A nanobody against a bacterial DUF433 domain-containing protein

Target, the DUF433 domain-containing protein: MVTTGSGSELIVRKPRVQGGEPVIRGTRVPVRSIVIATQEYDGDLARVAHAFTIDEAAVRAALAYYERHTADIDRSIWEHEQAALS

Starting nanobody, numbered sequentially along the chain: QVQLVESGGGLVQAGDSLRLSCAASGRTSSDYLMGWFRQALGKEREFVAVISWNTDSTYYTDSVKGRFTISRDNAKNTVYLQMNSLKPEDTAVYYCARSRSIIVQRFLRGEGKNYWGQGTQVTVSS

Predicted structure:
């Protein structure tokens, strides 16, 4: 497992957690779920944190990860939505 | 705010092709999904095609697969629908749509934060 930067230690990839997609450390909560919820709550990060029972700092770390990996996370969201459609 | 303007509709014969364009004015940096819906006379508006702004991912309703192609030109802030092998059943008002939601299923149902153009008529005669 490789970590980069202090904020990025909160976001990890584990082969057997959520198929290896980036998750909040110590949880099974994927970054893609945080991105979706942030849109659902119109940017209210406290509500997002509450919904997943995580710290707001973890929400912010997930969103910072998303800014650096936007296409990868968008593709992951698409793939999960596509599986549900077909 | 953002306005979506469709163009390229018209009257054509079965088997013909048309290319629809949808240009957006104003700020669009928060749009994640862009696509096309259509509404035939007396029917509900239905999904046709969608493309992701940040990836090459596309999805089409079954009746247009292999015939229609959605594409985008981000520099022109424009989305296209190339419609080949047109059939009378494709006759409808075609609406451009964009969404700030990244959730494809909401986009397909016309839900969420979709916003719409005024529509362009496509009529396909036999």
């Amino acid at each position: 497992m490789v970590t980069t930067g202090s904020g990025s230690e909160l976001i990890v990839r584990k082969p057997r957690v959520q198929g290896g997609e980036p998750v909040i450390r110590g949880t099974r909560v994927p970054v893609r779920s945080i991105v979706i919820a942030t849109q659902e709550y119109d940017g209210d990060l406290a509500r997002v944190a509450h919904a997943f029972t995580i710290d707001e700092a973890a929400v912010r770390a997930a969103l910072a990860y998303y800014e650096r990996h936007t296409a990868d996370i968008d593709r992951s969201i698409w793939e999960h939505e596509q599986a549900a459609l077909s | 705010q953002v306005q979506l303007v469709e163009s390229g509709g018209g009257l054509v014969q079965a088997g013909d092709s048309l290319r629809l364009s949808c240009a957006a004015s104003g700020r669009t940096s928060s749009d994640y999904l862009m696509g096309w819906f259509r509404q035939a006379l007396g029917k509900e508006r239905e999904f046709v095609a969608v493309i992701s702004w940040n990836t090459d991912s596309t999805y089409y309703t079954d009746s247009v697969k292999g015939r229609f192609t959605i594409s985008r030109d981000n520099a022109k802030n424009t989305v296209y629908l190339q419609m080949n092998s047109l059939k009378p059943e494709d006759t409808a008002v075609y609406y451009c749509a964009r969404s700030r939601s990244i959730i494809v299923q909401r986009f397909l149902r016309g839900e969420g934060k979709n916003y719409w153009g005024q529509g362009t008529q496509v009529t396909v005669s036999s």

All structures and binding outcomes here come from computation, and none has been measured.

1. Q: True or false: relative to the template (the best design so far, initially the starting one), T55->S is predicted to favor binding. A: False; predicted binding is essentially unaffected. In the binder's CDR2, T55 rests against target A71 and D74. Serine, a methyl group smaller, leaves A71 but keeps D74, touches R75 and forms a backbone hydrogen bond with it. The exchanges seem to cancel, and the template stays.

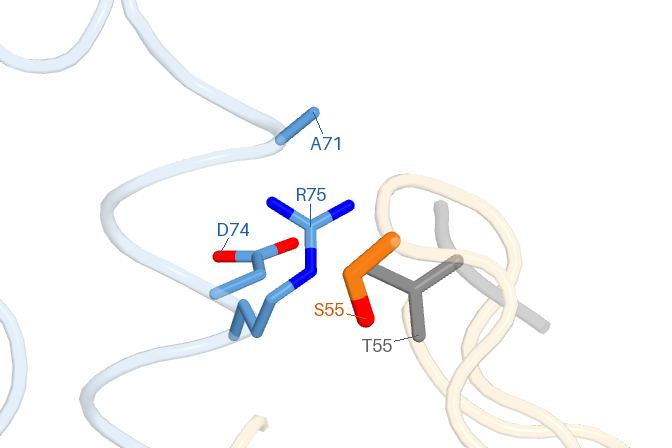
T55->S near target A71, D74 and R75, with the old side chain gray, the new one orange and target residues blue. Dashes in these pictures mark polar contacts in a single prediction; the text goes by what most predictions agree on, which may be fewer bonds.

2. Q: Does V104->F cost anything in predicted binding? A: No, it gains, and becomes the template. In CDR3, valine touches target W78 and E81, while phenylalanine also reaches Q82 and L85. Its nonpolar ring probably covers this helix face more fully. The gain comes despite the loss of the salt bridge from binder K113 to target D42.

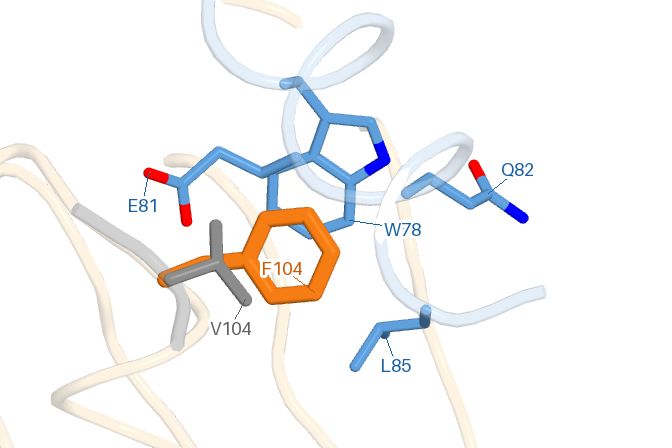
V104->F beside target W78, E81, Q82 and L85.

3. Q: Which way does predicted affinity move with S52->N? A: Downward, so the template stays. The small CDR2 serine sits against target W78. The asparagine variant cannot be placed reliably on the target, so its contacts are unknown, and crowding by the larger amide is only a possibility.

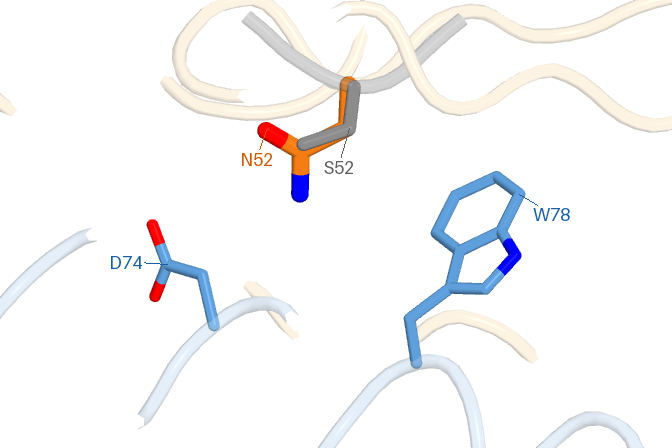
S52->N with target D74 and W78.

4. Q: Could you tell me whether L33->A + R100->K + L108->D improves predicted affinity? A: No, it drops sharply, and the template is kept. In the template, CDR1's L33 touches target W78, while in CDR3 R100 makes a backbone hydrogen bond to target Q39 and L108 lies against target L85. Giving up leucines beside hydrophobic residues could be costly, but the new binding arrangement is too uncertain to read, and no single replacement can be blamed.

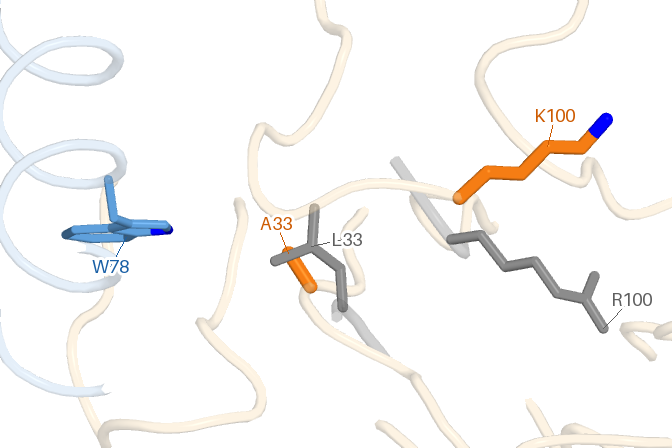
The R100->K and L33->A replacements, shown with target W78.

5. Q: Is I103->L predicted to be a favorable change for binding? A: Yes, favorable, and it joins the template. Both isomers at this CDR3 position touch target I36 and E81, so the contacts do not explain the gain. Leucine branches farther from the backbone and may fit the same space more comfortably.

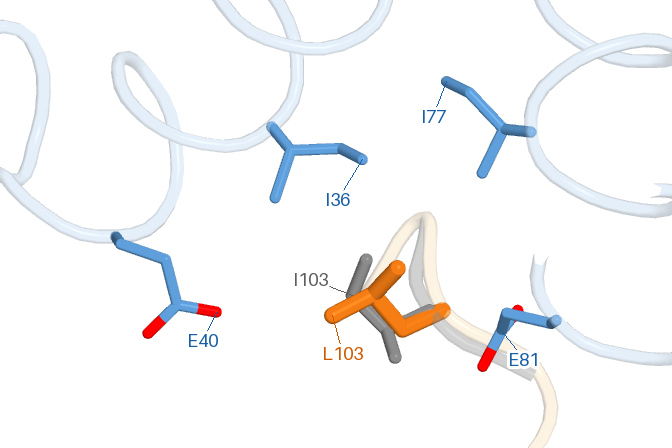
I103->L among target I36, E40, I77 and E81.

6. Q: For the Q105->L candidate, indicate the direction of any change in predicted binding. A: No clear change, so the template stays. Leucine in this CDR3 position keeps glutamine's contacts with target E81 and L85, and its own backbone still hydrogen-bonds to E81. The side-chain hydrogen bond to the E81 backbone disappears, which suggests the amide is dispensable.

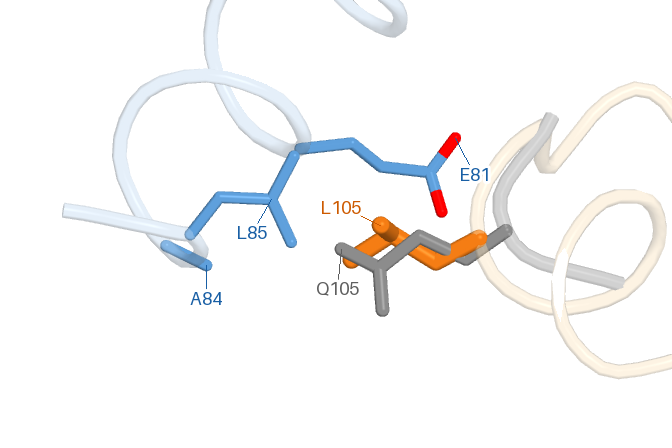
Q105->L next to target E81, A84 and L85.

7. Q: True or false: relative to the template, D31->H is predicted to favor binding. A: False; it is predicted to disfavor binding and is set aside. In CDR1, D31 has no lasting contact with the target, whereas histidine touches and hydrogen-bonds to target Y66. Meanwhile binder R100 loses its backbone hydrogen bond to target Q39. The new contact may come at the price of a poorer overall fit.

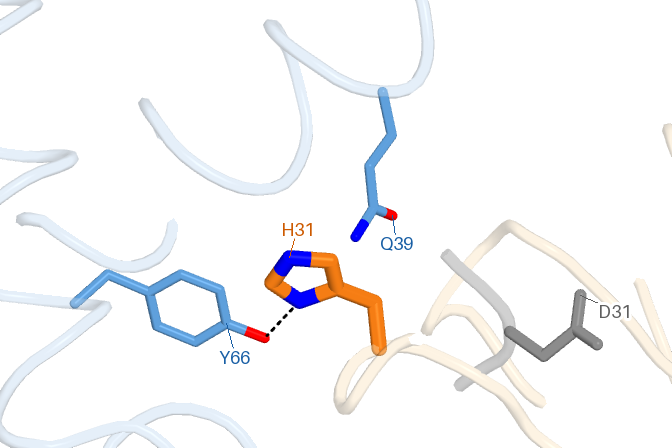
D31->H near target Q39 and Y66, with the old binder laid onto the new pose.

8. Q: Does S57->L + Q105->L + N114->T cost anything in predicted binding? A: No, it gains, and all three enter the template. In CDR2, S57 touches target W78, and leucine adds R75. L105 behaves as in candidate 6, and CDR3 position 114 has no steady contact before or after. Elsewhere, binder Y32 meets target Q39 and Y66, and binder N54 meets target T70, although R100 loses its bond to Q39. Extra nonpolar contact from L57 is a plausible cause, but this candidate does not isolate it.

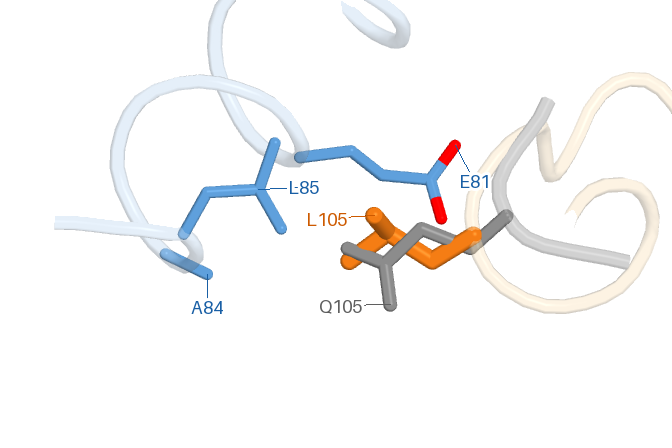
Q105->L alongside target E81, A84 and L85.

9. Q: Which way does predicted affinity move with I51->V + T55->S + R100->E? A: Steeply downward, so the template stays. CDR2 position 51 remains out of contact. S55 hydrogen-bonds to target D74 but gives up threonine's contacts with A71 and R75, and binder N54 loses its hold on target T70 and D74. E100 makes a backbone hydrogen bond to target Q39, which arginine only grazes. Its negative charge may suit this acidic target surface poorly, though the replacements' effects cannot be separated here.

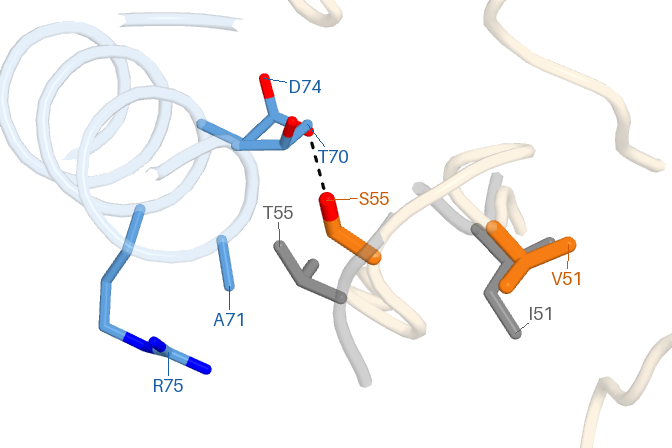
T55->S and I51->V with target T70, A71, D74 and R75.

10. Q: Could you tell me whether S52->N improves predicted affinity on the present template? A: No, it drops, and serine is retained. Asparagine keeps serine's contact with target W78 and adds a hydrogen bond to D74. However, binder L33 loses W78 and binder I102 loses D74. The larger side chain probably unsettles its neighbors, which would also fit candidate 3.

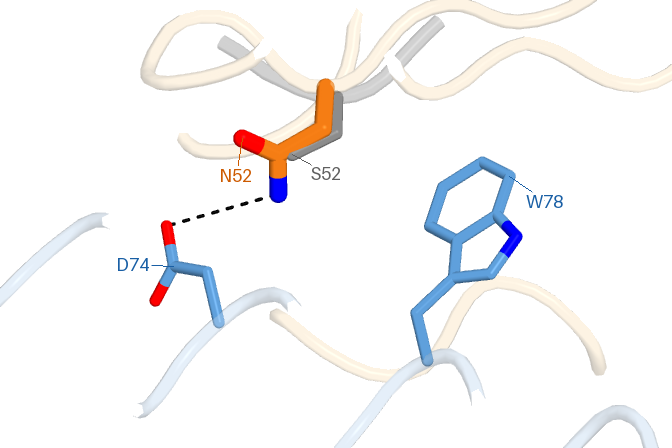
S52->N beside target D74 and W78.

11. Q: Is F104->W predicted to be a favorable change for binding? A: No, unfavorable, and the template is kept. Tryptophan retains phenylalanine's contacts with target W78, E81, Q82 and L85 and adds a hydrogen bond to the W78 backbone, while binder Y32 loses target Q39. The contacts offer no clear explanation, but the double ring may be too bulky.

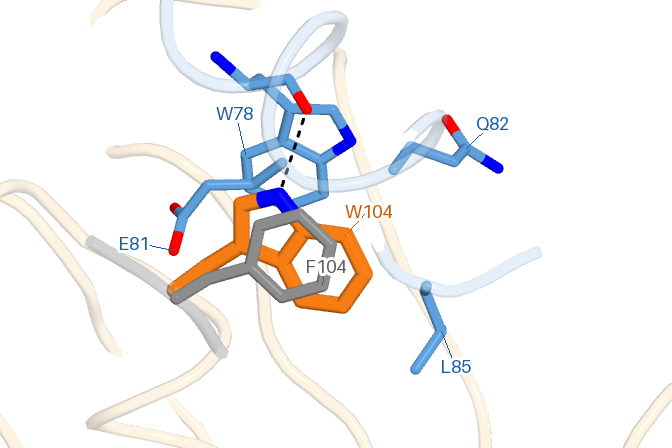
F104->W against target W78, E81, Q82 and L85.

12. Q: For the I51->V candidate, indicate the direction of any change in predicted binding. A: No clear change, so isoleucine stays. Neither side chain makes steady contact with the target. With T55->S also neutral on an earlier template, R100->E becomes the likeliest suspect in candidate 9, although it is not tested alone.

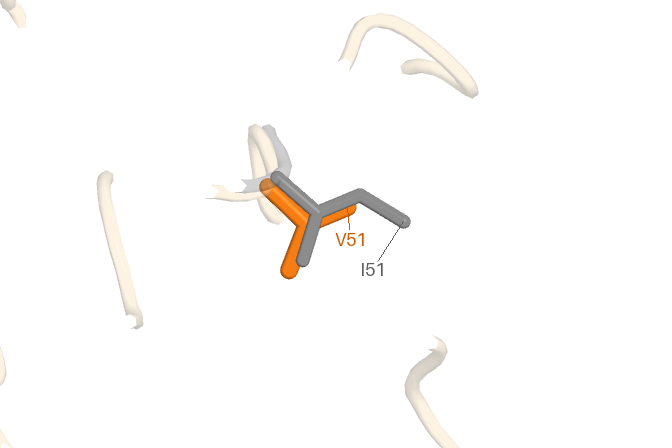
I51->V, with no target residue close enough to be drawn.

13. Q: True or false: relative to the template, F104->L is predicted to favor binding. A: False; predicted binding is about the same, and F104 stays. Leucine still touches target W78, E81 and Q82. It falls short of target L85, which binder L108 now touches. A nonpolar side chain of suitable reach apparently serves here without being aromatic.

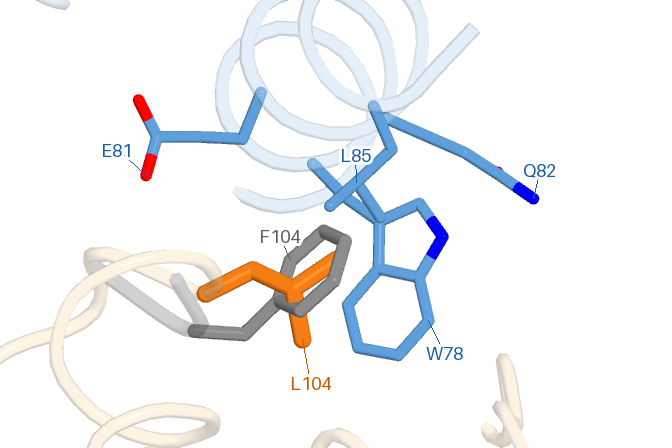
F104->L with target W78, E81, Q82 and L85.

14. Q: Does L103->Y cost anything in predicted binding? A: Yes, a great deal, so leucine remains. Tyrosine keeps the contacts with target I36 and E81 and extends to E40, and binder S101 gains a hydrogen bond to target Q39. Added contacts do not account for a loss. A rigid ring with a polar tip may fit badly in a space that suits an aliphatic chain.

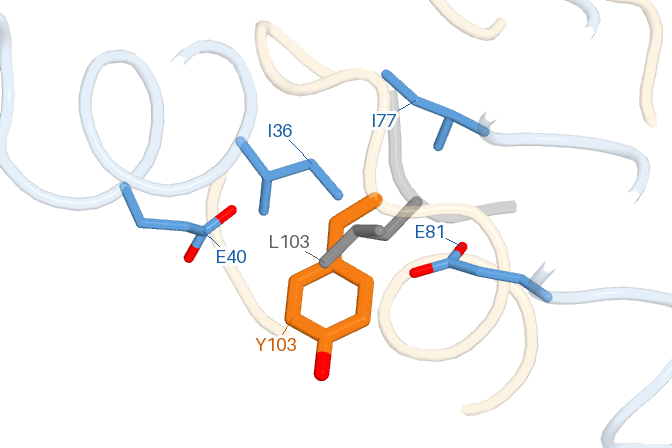
L103->Y among target I36, E40, I77 and E81.

15. Q: Which way does predicted affinity move with L57->I? A: Downward, and the template stays. Isoleucine still touches target R75 and W78, but binder L33 and S52 lose W78, and binder T55 loses R75. Branching next to the backbone may disturb the way these neighbors settle against the helix.

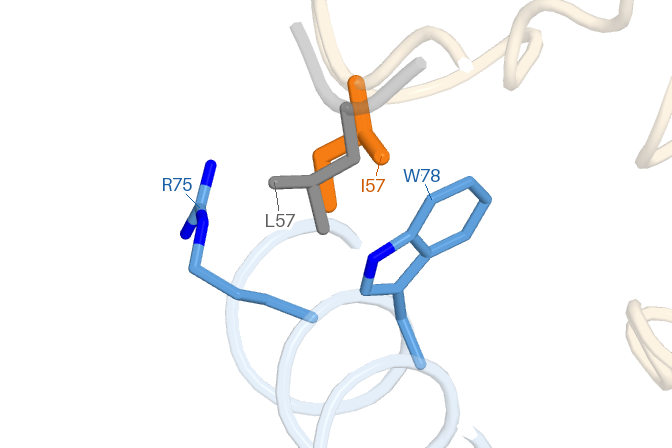
L57->I next to target R75 and W78.

16. Q: Could you tell me whether F104->Y improves predicted affinity? A: No, it drops, so phenylalanine is kept. Tyrosine retains target W78, E81 and Q82 but loses L85. Leucine gives up that same contact without penalty, so the hydroxyl's added length or polarity is the likelier problem.

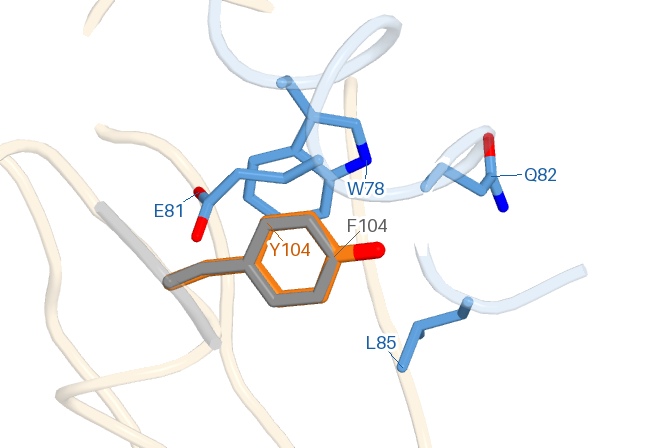
F104->Y beside target W78, E81, Q82 and L85.

17. Q: Is V50->E predicted to be a favorable change for binding? A: No, strongly unfavorable, and the template stands. In CDR2, valine only brushes target W78, while glutamate lies against it. The closer contact probably buries a charge beside the hydrophobic indole, shedding water without gaining a salt bridge to the target.

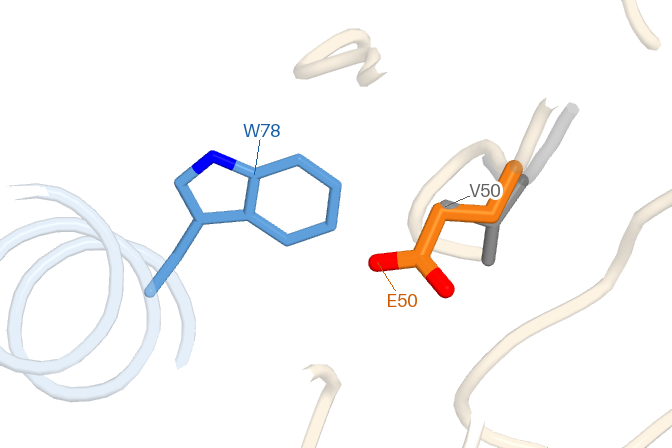
V50->E next to target W78.

The best design overall is candidate 8, which carries S57->L + I103->L + V104->F + Q105->L + N114->T. It is predicted to bind far better than the starting nanobody, with moderate confidence in the modelled interface.

Final sequence: QVQLVESGGGLVQAGDSLRLSCAASGRTSSDYLMGWFRQALGKEREFVAVISWNTDLTYYTDSVKGRFTISRDNAKNTVYLQMNSLKPEDTAVYYCARSRSILFLRFLRGEGKTYWGQGTQVTVSS

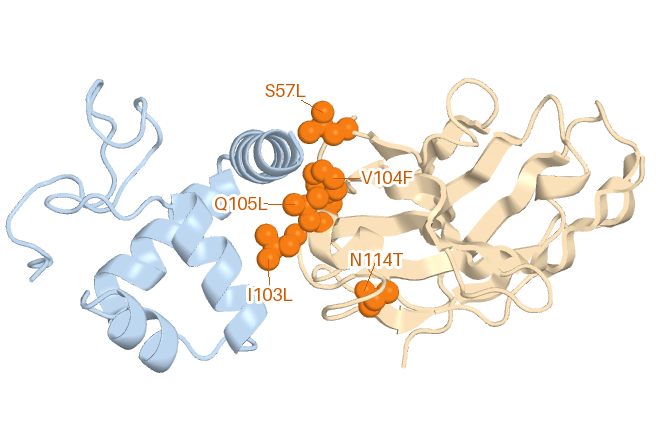
The whole final complex, with the target pale blue, the binder pale orange and side chains that differ from the start as orange spheres.

The predictions favor a binder that covers the target's helical surface from D74 to L85 with well-fitted, mostly nonpolar side chains. Target W78 is central, surrounded by binder L33, S52, L57, Y59 and F104. Position 104 does best with phenylalanine or leucine. Leucine is preferred to isoleucine both at 103, facing target I36 and E81, and at 57, while 52 does better with serine than asparagine. Position 105 accepts glutamine or leucine.

Polar contacts frame this patch in the final model. Binder N54 hydrogen-bonds to target D74, the backbones of I102, F104 and L105 bond to target Q39 or E81, and binder R106 and K113 form salt bridges with target E40 and D42.

The predictions argue against glutamate at 50, tyrosine at 103, tryptophan or tyrosine at 104, and histidine at 31. They also counsel caution over altering L33, R100 and L108, whose replacements fare badly but are tried only in combinations. Above all, they favor fit over added contacts, since several candidates gain a hydrogen bond and still lose predicted affinity.